# Antibody mutations at the surface of a thioredoxin-like protein

Our target was a bacterial thioredoxin-like fold domain-containing protein.

Its sequence, whose residues carry no prefix: MKIEVLGSGCPRCHTLEKNARQAVQLLGLNAEVEHVTNLQHSIKRMQEVRAMSTPALVVDGKLVLQGKVPSATELVQLLASEVATQQG

Our starting antibody Fv, numbered sequentially along its heavy (H:) and light (L:) chains: VH: QVQLQQSGPRLVRPSQTLSLTCAISGDSVSNGMNYWSWIRQSPSRGLEWLGRTLVGENIYNDYAVSVKSRITVNPDTSRNQFTLQLNSVTPEDTALYYCARSDLLKGGNAFDYWGQGTLVTVSS VL: QSALTQPASVSGSPGQSITISCTGTSSDIGQYDGVSWYQQHPDKAPKVLLYDLSERPSGVSSRFSGSKSGNTASLTISGLQAEDQADYHCSSFASNNEIVFGGGTKLTVL

Computed backbone of the complex, before any changes:
């Protein structure tokens, strides 16, 4: 499982990365979390996934949220739902 | 210094196509970092976002549901401008039309530069 | 009807603080931090005051601040001045990949 955090590298983007890493740990997921910090690469990835707001979270190429920073607990629910969908 | 200069007809007959142009100076329509939007303003509906274009490796357009069947926003990199086409207009499309820039990395709805506005009247 | 609800008018005296509300739903303000505020003087285009809820562009006075609670965003103007008399608009990113605006609020400085 590959998780990407997209945005401008602002504090909100770093908080999303931190919360996503915590959610991955809490679920025991085998996932690589990458915060895309190169601005040109982040813009390219946002265009590819059709993200229109920042920060954005992409799970295995699927845009799963944008324009907000959920808590780690909220991300646990979101990521668990994504895992269930992929396995189902 | 970024400037947006609008042009186009101010009177359009019902059922025709409204066409407006926004010329950009001090920036590039194809810079890949900015959305280029059309927004209109009327007394009855206030400000209303119509659609936008983003030009990077590909062209990405987004349109408001209310006009999606009638709208096209076209970038023109050779002239450094973008256009609005709104088909099948009615008197309800009478409004002050603006073009505006926003930053993809600032949420896309922070319109930091605006054109001067074009009042378009749709009437027989 | 505007997607976001603002009071039609508010008023205040010079030096006071005032707050303008912008109420949406769980599909826009309640879900996203992408809330912007605009000041518009007569016969002028809107000018962005705040973006991403509370971020201030360079050149915008620190008298303007923003916040939200639930589905309601708020613009606060402290130290009210005569030149603050204008229309104020909110906007938000929405779940259908749209940008929505409030109906606008006329601020009168008495």
């Amino acid at each position: 499982m590959k998780i990407e955090v997209l945005g401008s590298g602002c504090p909100r983007c770093h908080t999303l990365e931190k919360n996503a890493r915590q959610a991955v740990q809490l679920l025991g997921l085998n996932a690589e979390v990458e915060h895309v910090t190169n601005l040109q690469h982040s813009i390219k990835r946002m265009q590819e996934v059709r993200a229109m707001s920042t920060p954005a979270l992409v799970v295995d190429g699927k845009l799963v949220l944008q324009g907000k920073v959920p808590s780690a607990t909220e991300l646990v629910q979101l990521l668990a739902s994504e895992v269930a969908t992929q396995q189902g | 210094q970024v400037q947006l200069q609008q042009s186009g007809p101010r009177l359009v007959r019902p059922s025709q196509t409204l066409s407006l142009t926004c010329a950009i100076s001090g920036d590039s329509v194809s810079n890949g970092m900015n959305y280029w939007s059309w927004i209109r303003q009327s007394p009855s509906r206030g400000l209303e976002w119509l659609g936008r274009t983003l030009v990077g490796e590909n062209i990405y357009n987004d349109y408001a549901v209310s006009v999606k069947s009638r709208i096209t926003v076209n970038p023109d990199t050779s002239r450094n401008q973008f256009t609005l086409q709104l088909n099948s207009v009615t008197p309800e499309d009478t409004a002050l039309y603006y073009c505006a820039r926003s930053d993809l990395l600032k949420g896309g709805n922070a319109f930091d530069y605006w054109g001067q506005g074009t009042l378009v009247t749709v009437s027989s | 009807q505007s997607a976001l609800t603002q009071p039609a008018s508010v008023s205040g005296s010079p030096g006071q603080s005032i707050t303008i509300s912008c109420t949406g739903t769980s599909s826009d303000i309640g879900q996203y931090d992408g809330v912007s505020w605009y000041q518009q003087h007569p016969d002028k285009a809107p000018k962005v005051l705040l973006y991403d809820l509370s971020e201030r562009p360079s050149g915008v006075s620190s008298r303007f601040s923003g916040s939200k609670s639930g589905n309601t965003a708020s613009l606060t103007i402290s130290g009210l001045q005569a030149e603050d008399q204008a229309d104020y608009h909110c906007s938000s990113f929405a779940s259908n990949n749209e940008i929505v605006f409030g109906g606008g609020t006329k601020l009168t400085v008495l």

Every structure and change in binding here was predicted by computation, and none was measured.

## 1. H:Leu54Gln + H:Tyr60Glu

We began in CDR-H2, where both original residues rested against the target's Gln47 and the tyrosine also met Arg50. Our model estimated that these mutations diminished binding. The candidate could not be placed reliably, but trading two packing side chains for polar ones probably weakened this patch. The starting design remained the baseline, our best so far.

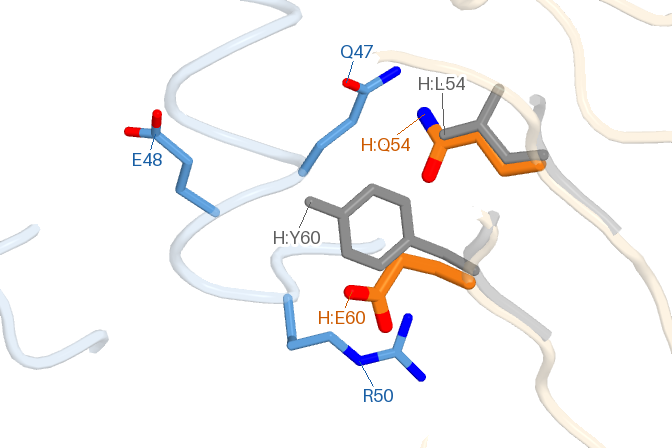
H:Leu54Gln + H:Tyr60Glu overlaid on the baseline pose near Gln47 and Arg50, with old side chains gray, new ones orange and target residues blue. Throughout, dashed lines are the polar contacts of just the one model drawn; the text goes by what most predictions agree on, which may be fewer bonds.

## 2. H:Arg52Leu + L:Gln31Asp

H:Arg52 lay against the target's Met52, while L:Gln31 only grazed Lys68. According to the prediction, this pair made the binder worse at holding the target. No dependable structure emerged. Perhaps leucine lacked arginine's reach, though either mutation could have been responsible.

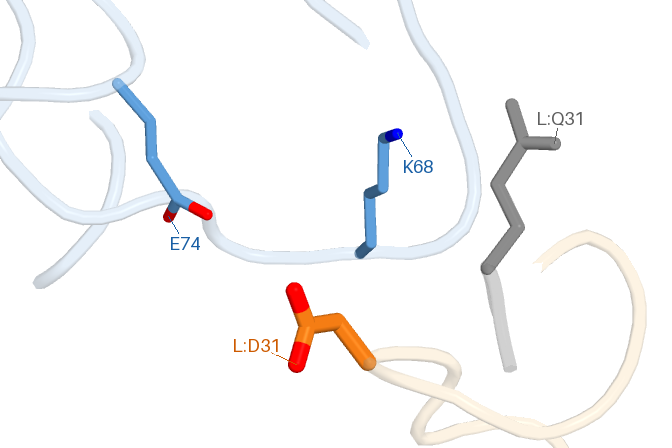
L:Gln31Asp overlaid on the baseline pose near Lys68 and Glu74.

## 3. H:Gly107Asp + L:Phe93Trp

Next came the two CDR3 loops. H:Gly107 skimmed Met52, Ser53 and Thr54, and L:Phe93 pressed against Met52, Ser53 and Gln66. The mutations yielded a binder predicted to grip far less firmly than the baseline. Its placement was uncertain, but both side chains grew, which may have crowded the target's loop.

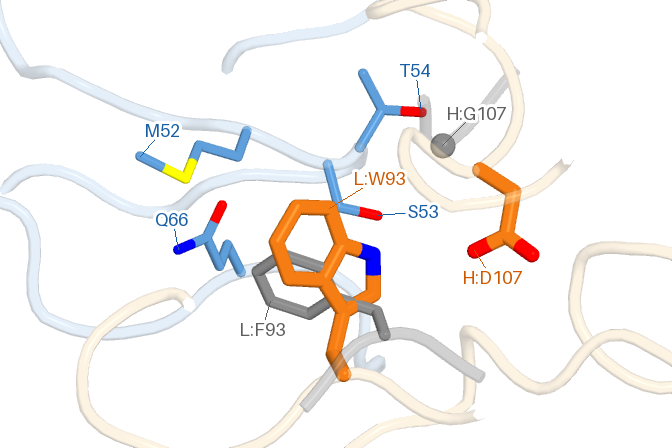
H:Gly107Asp + L:Phe93Trp beside Met52, Ser53, Thr54 and Gln66.

## 4. H:Tyr60Trp + H:Leu105Tyr

H:Tyr60 touched Gln47 and Arg50. H:Leu105 contacted Gly7, Ser8 and Ile43, with a backbone hydrogen bond to Thr54. When the pair was modeled, the complex was essentially unaffected, so the baseline stayed. Tryptophan kept Arg50, while tyrosine kept Ser8 and the backbone bond and reached Leu39. Those contacts may have offset the packing lost, including that between H:Arg52 and Met52.

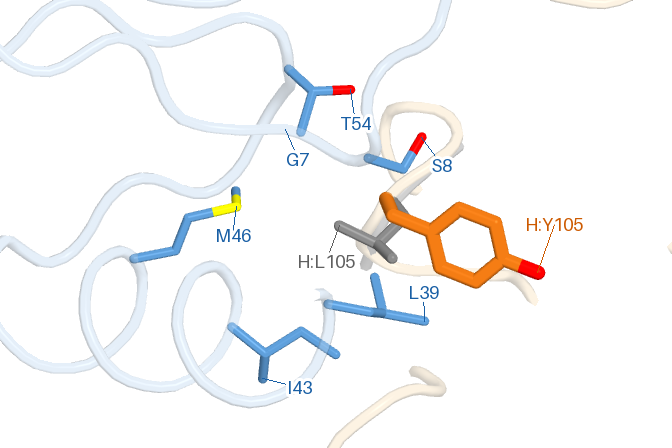
H:Leu105Tyr among Ser8, Leu39, Ile43 and Thr54.

## 5. H:Met33Glu + H:Asp103Pro

H:Met33, in CDR-H1, leaned on Ile43 in a target helix, whereas H:Asp103, in CDR-H3, had no lasting contact. Predicted binding by this candidate surpassed that of the baseline, and both mutations were carried forward.

Glutamate kept the Ile43 contact and added a hydrogen bond to Gln40, although H:Tyr60 let go of Gln47 and H:Leu105 of Thr54. Proline made no steady contact but might have stiffened its loop. We could not divide the credit.

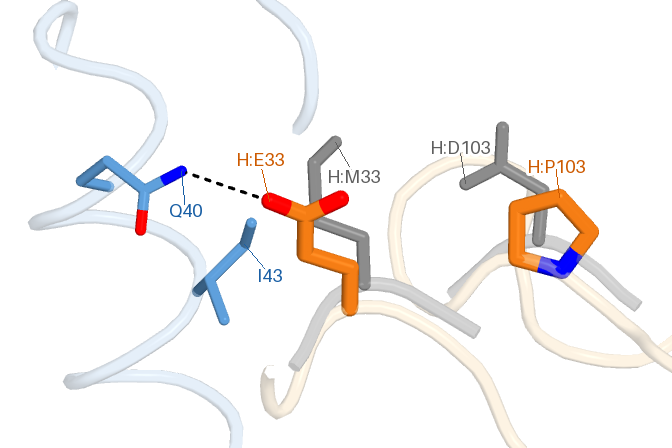
H:Met33Glu + H:Asp103Pro with Gln40 and Ile43.

## 6. H:Leu104His

H:Leu104, also in CDR-H3, nestled against Ile43 and Met46. Our model estimated that histidine greatly diminished binding. It offered no trustworthy pose, but a polar ring plausibly made a poor partner for this greasy face of the helix.

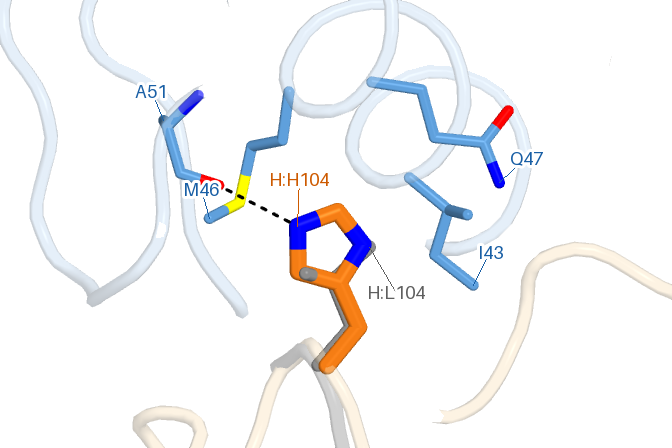
H:Leu104His beside Ile43 and Met46.

## 7. H:Gly56Asp

Back in CDR-H2, H:Gly56 merely brushed Gln47. According to the prediction, aspartate made the binder much worse at holding the target. The complex could not be modeled confidently, and so faint a contact explained little. The loop may have needed glycine's small size or backbone freedom.

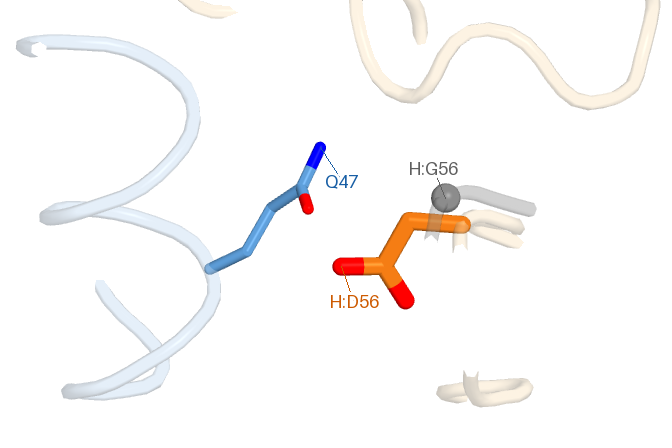
H:Gly56Asp near Gln47.

## 8. H:Gly56Arg + L:Phe93Trp

That same glycine beside Gln47 now changed along with the phenylalanine against Met52, Ser53 and Gln66. The pair yielded a binder expected to grip far less firmly than the baseline, with no reliable placement. Either charge at H:56 had now accompanied a large loss, hinting at a problem of shape, although tryptophan could also have been responsible here.

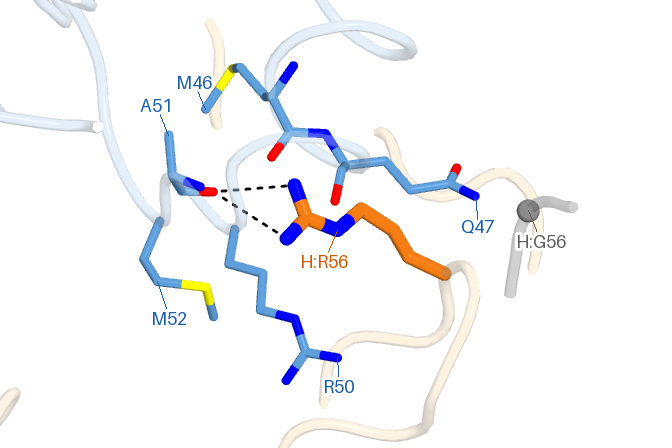
H:Gly56Arg with Met46, Gln47 and Arg50.

## 9. H:Gly107Asp + L:Phe93Glu

Both original residues bordered Met52 and Ser53, the glycine lightly and the phenylalanine closely. When these mutations were modeled, the complex was strongly destabilized. The new contacts could not be established, but burying two carboxylates near a methionine would likely cost favorable interactions with water.

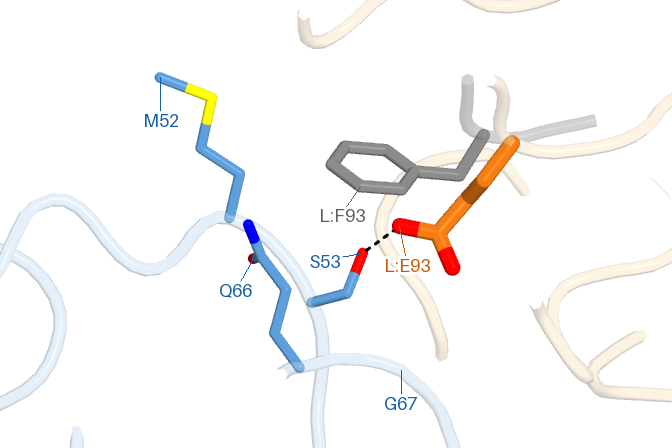
L:Phe93Glu beside Met52, Ser53 and Gln66.

## 10. L:Phe93Leu

Here the ring touching Met52, Ser53 and Gln66 was replaced on its own. Computed binding by the leucine variant exceeded that of the baseline, and it became our new baseline.

Leucine packed against Met52 alone. Nearby, H:Tyr35 gained contact with Met52 as H:Asp62 lost it, and L:Asn97 formed a hydrogen bond to the Arg50 backbone. A smaller, still hydrophobic side chain may have let its neighbors settle around the target's loop.

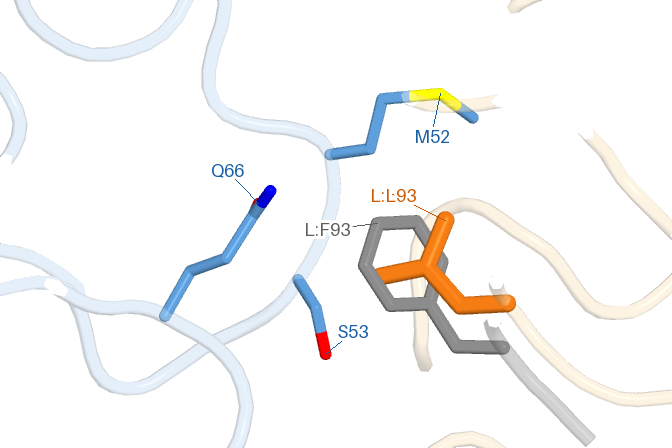
L:Phe93Leu beside Met52, Ser53 and Gln66.

## 11. L:Asp33Asn

In CDR-L1, L:Asp33 formed a salt bridge with Arg12 and a backbone-to-backbone hydrogen bond with Gly67. Our model estimated that asparagine sharply diminished binding, and it found no convincing pose. Because asparagine nearly matches aspartate in shape, the missing negative charge was the likeliest cause.

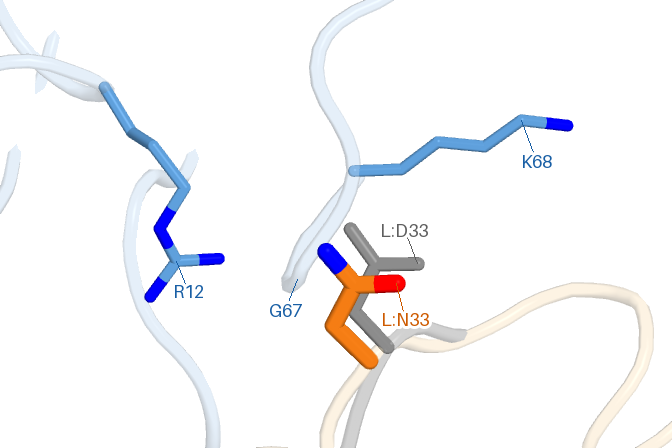
L:Asp33Asn near Arg12 and Gly67.

## 12. H:Tyr60Arg + L:Asn97Thr

In this baseline, H:Tyr60 lay against Gln47 and Arg50. L:Asn97 touched Met52 and hydrogen-bonded to Gln66 and the Arg50 backbone. According to the prediction, the pair left the binder worse at holding the target.

The new arginine bonded to the Arg50 backbone but brought two positive charges together, and threonine kept only Met52. Despite some gains elsewhere, the salt bridges from H:Glu57 to Lys44 and H:Asp62 to Arg50 disappeared. Repulsion and lost polar bonds could both have contributed.

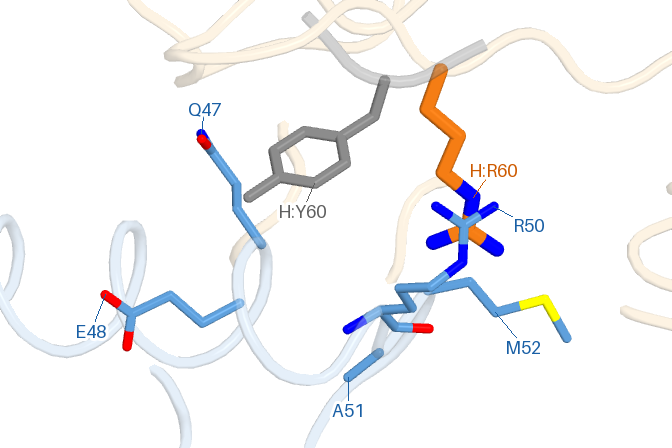
H:Tyr60Arg beside Gln47 and Arg50.

## 13. H:Glu33Arg + H:Glu57Arg

H:Glu33 only grazed Gln40 and Ile43 in the current baseline, while H:Glu57 formed its salt bridge with Lys44. Reversing both charges yielded a binder predicted to grip much less firmly. H:Arg33 packed against Ile43, but H:Arg57 scarcely reached Gln47 and the bridge was gone. Positive charges probably suited this lysine-bearing helix poorly.

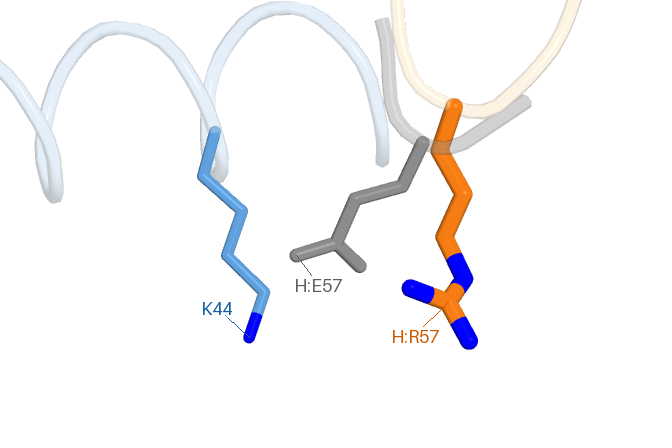
H:Glu57Arg near Lys44.

## 14. L:Leu93Asn

We returned to the CDR-L3 leucine resting on Met52. When asparagine was modeled there, the complex was markedly destabilized. It hydrogen-bonded to Ser53, and other polar contacts appeared elsewhere. However, both this position and H:Arg52 lost Met52, and L:Asn97 lost its hydrogen bonds. The new polar contacts apparently could not replace that arrangement around the methionine.

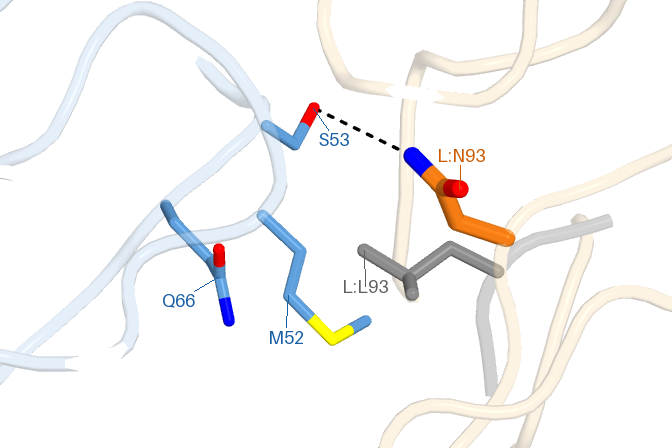
L:Leu93Asn beside Met52, Ser53 and Gln66.

## 15. H:Gly32Glu + H:Asn109Asp

H:Gly32 hydrogen-bonded through its backbone to Gln47, and H:Asn109 lightly touched Met52. Predicted binding by this candidate trailed far behind that of the baseline. Glutamate bonded to Gln40 instead of Gln47, and aspartate just brushed Ser53. Replacing glycine may have shifted CDR-H1 against the helix, though the aspartate's unpaired charge could also have hurt.

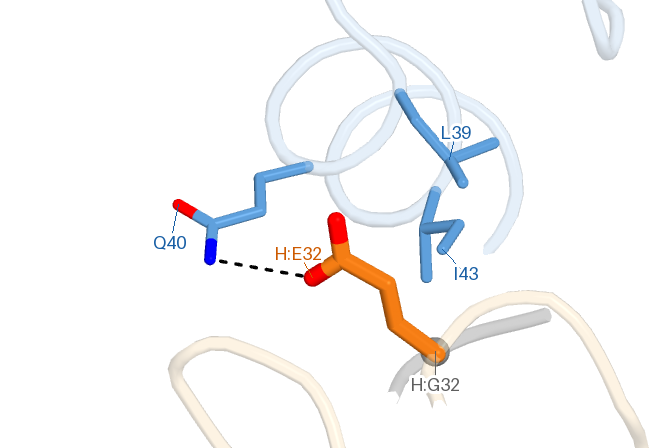
H:Gly32Glu near Leu39, Gln40 and Ile43, with the old binder overlaid on the new pose.

## 16. H:Tyr35Leu + L:Gly34Ser

H:Tyr35 hydrogen-bonded to Arg50 and lay against Met52, while L:Gly34 hardly reached Gly67. Our model estimated that the pair boosted binding, and both mutations entered the baseline.

Leucine kept Met52, and serine added a hydrogen bond to Ser53. H:Glu33 regained Gln40 and Ile43, while H:Leu104 exchanged Ile43 for Met52, which L:Leu93 released. The new bond and the repacking may together have outweighed the lost tyrosine bond, but neither mutation was tested alone.

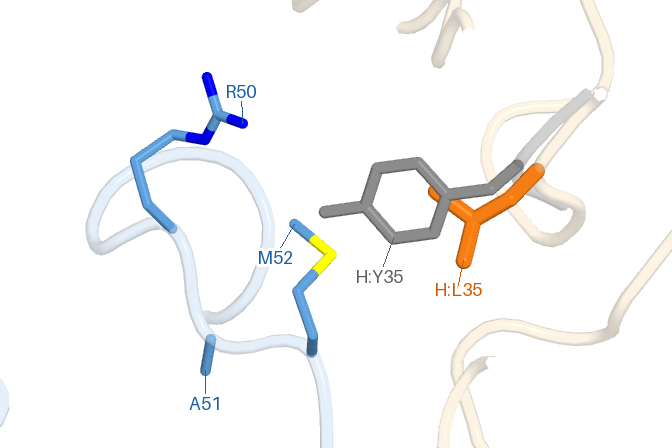
H:Tyr35Leu beside Arg50, Ala51 and Met52.

## 17. L:Asp33Phe

L:Asp33 still paired with Arg12 and the Gly67 backbone. According to the prediction, phenylalanine made the binder far worse at holding the target. The ring touched Arg12, Pro55, Gly67 and Lys68, but both original bonds vanished, as did the bridge from H:Asp62 to Arg50. Like the asparagine result, this suggested that the position needed its charge.

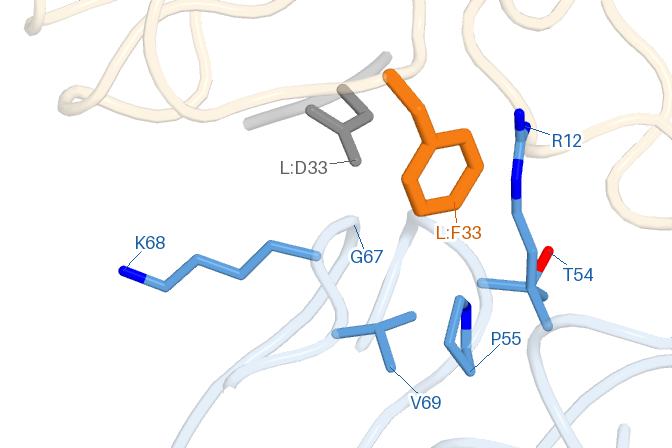
L:Asp33Phe among Arg12, Pro55, Gly67 and Lys68.

## What this target wants from a binder

The best design was candidate 16, predicted to bind far better than the start. It carried H:Met33Glu + H:Tyr35Leu + H:Asp103Pro + L:Gly34Ser + L:Phe93Leu.

Its sequence: VH: QVQLQQSGPRLVRPSQTLSLTCAISGDSVSNGENLWSWIRQSPSRGLEWLGRTLVGENIYNDYAVSVKSRITVNPDTSRNQFTLQLNSVTPEDTALYYCARSPLLKGGNAFDYWGQGTLVTVSS VL: QSALTQPASVSGSPGQSITISCTGTSSDIGQYDSVSWYQQHPDKAPKVLLYDLSERPSGVSSRFSGSKSGNTASLTISGLQAEDQADYHCSSLASNNEIVFGGGTKLTVL

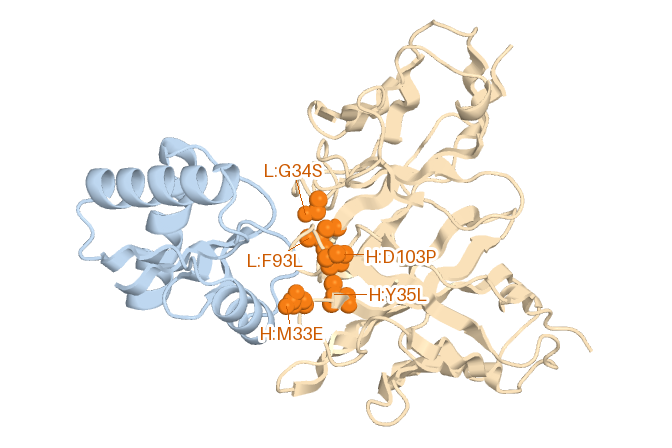
The final complex, with the target pale blue, the binder pale orange and side chains that differ from the start as orange spheres.

So what should you take away? First, the predictions favor acidic residues opposite the target's positive charges: most clearly L:Asp33 at Arg12, along with H:Glu57 at Lys44 and H:Asp62 at Arg50.

Second, they favor modest hydrophobic side chains around Met46, Met52 and Gln66, with leucines at H:104 and L:93 best supported and another fitting at H:35. Aromatic rings appear acceptable at H:60 and H:105. The preferred model also has hydrogen bonds from H:Glu33 to Gln40, L:Ser34 to Ser53, and L:Asn97 to Gln66 and the Arg50 backbone.

Finally, the predictions argue against neutralizing L:Asp33, putting polar residues at H:104 or L:93, or bringing arginines near Lys44 and Arg50. They favor keeping glycine at H:56 and, on the weaker evidence of paired mutations, at H:32 and H:107.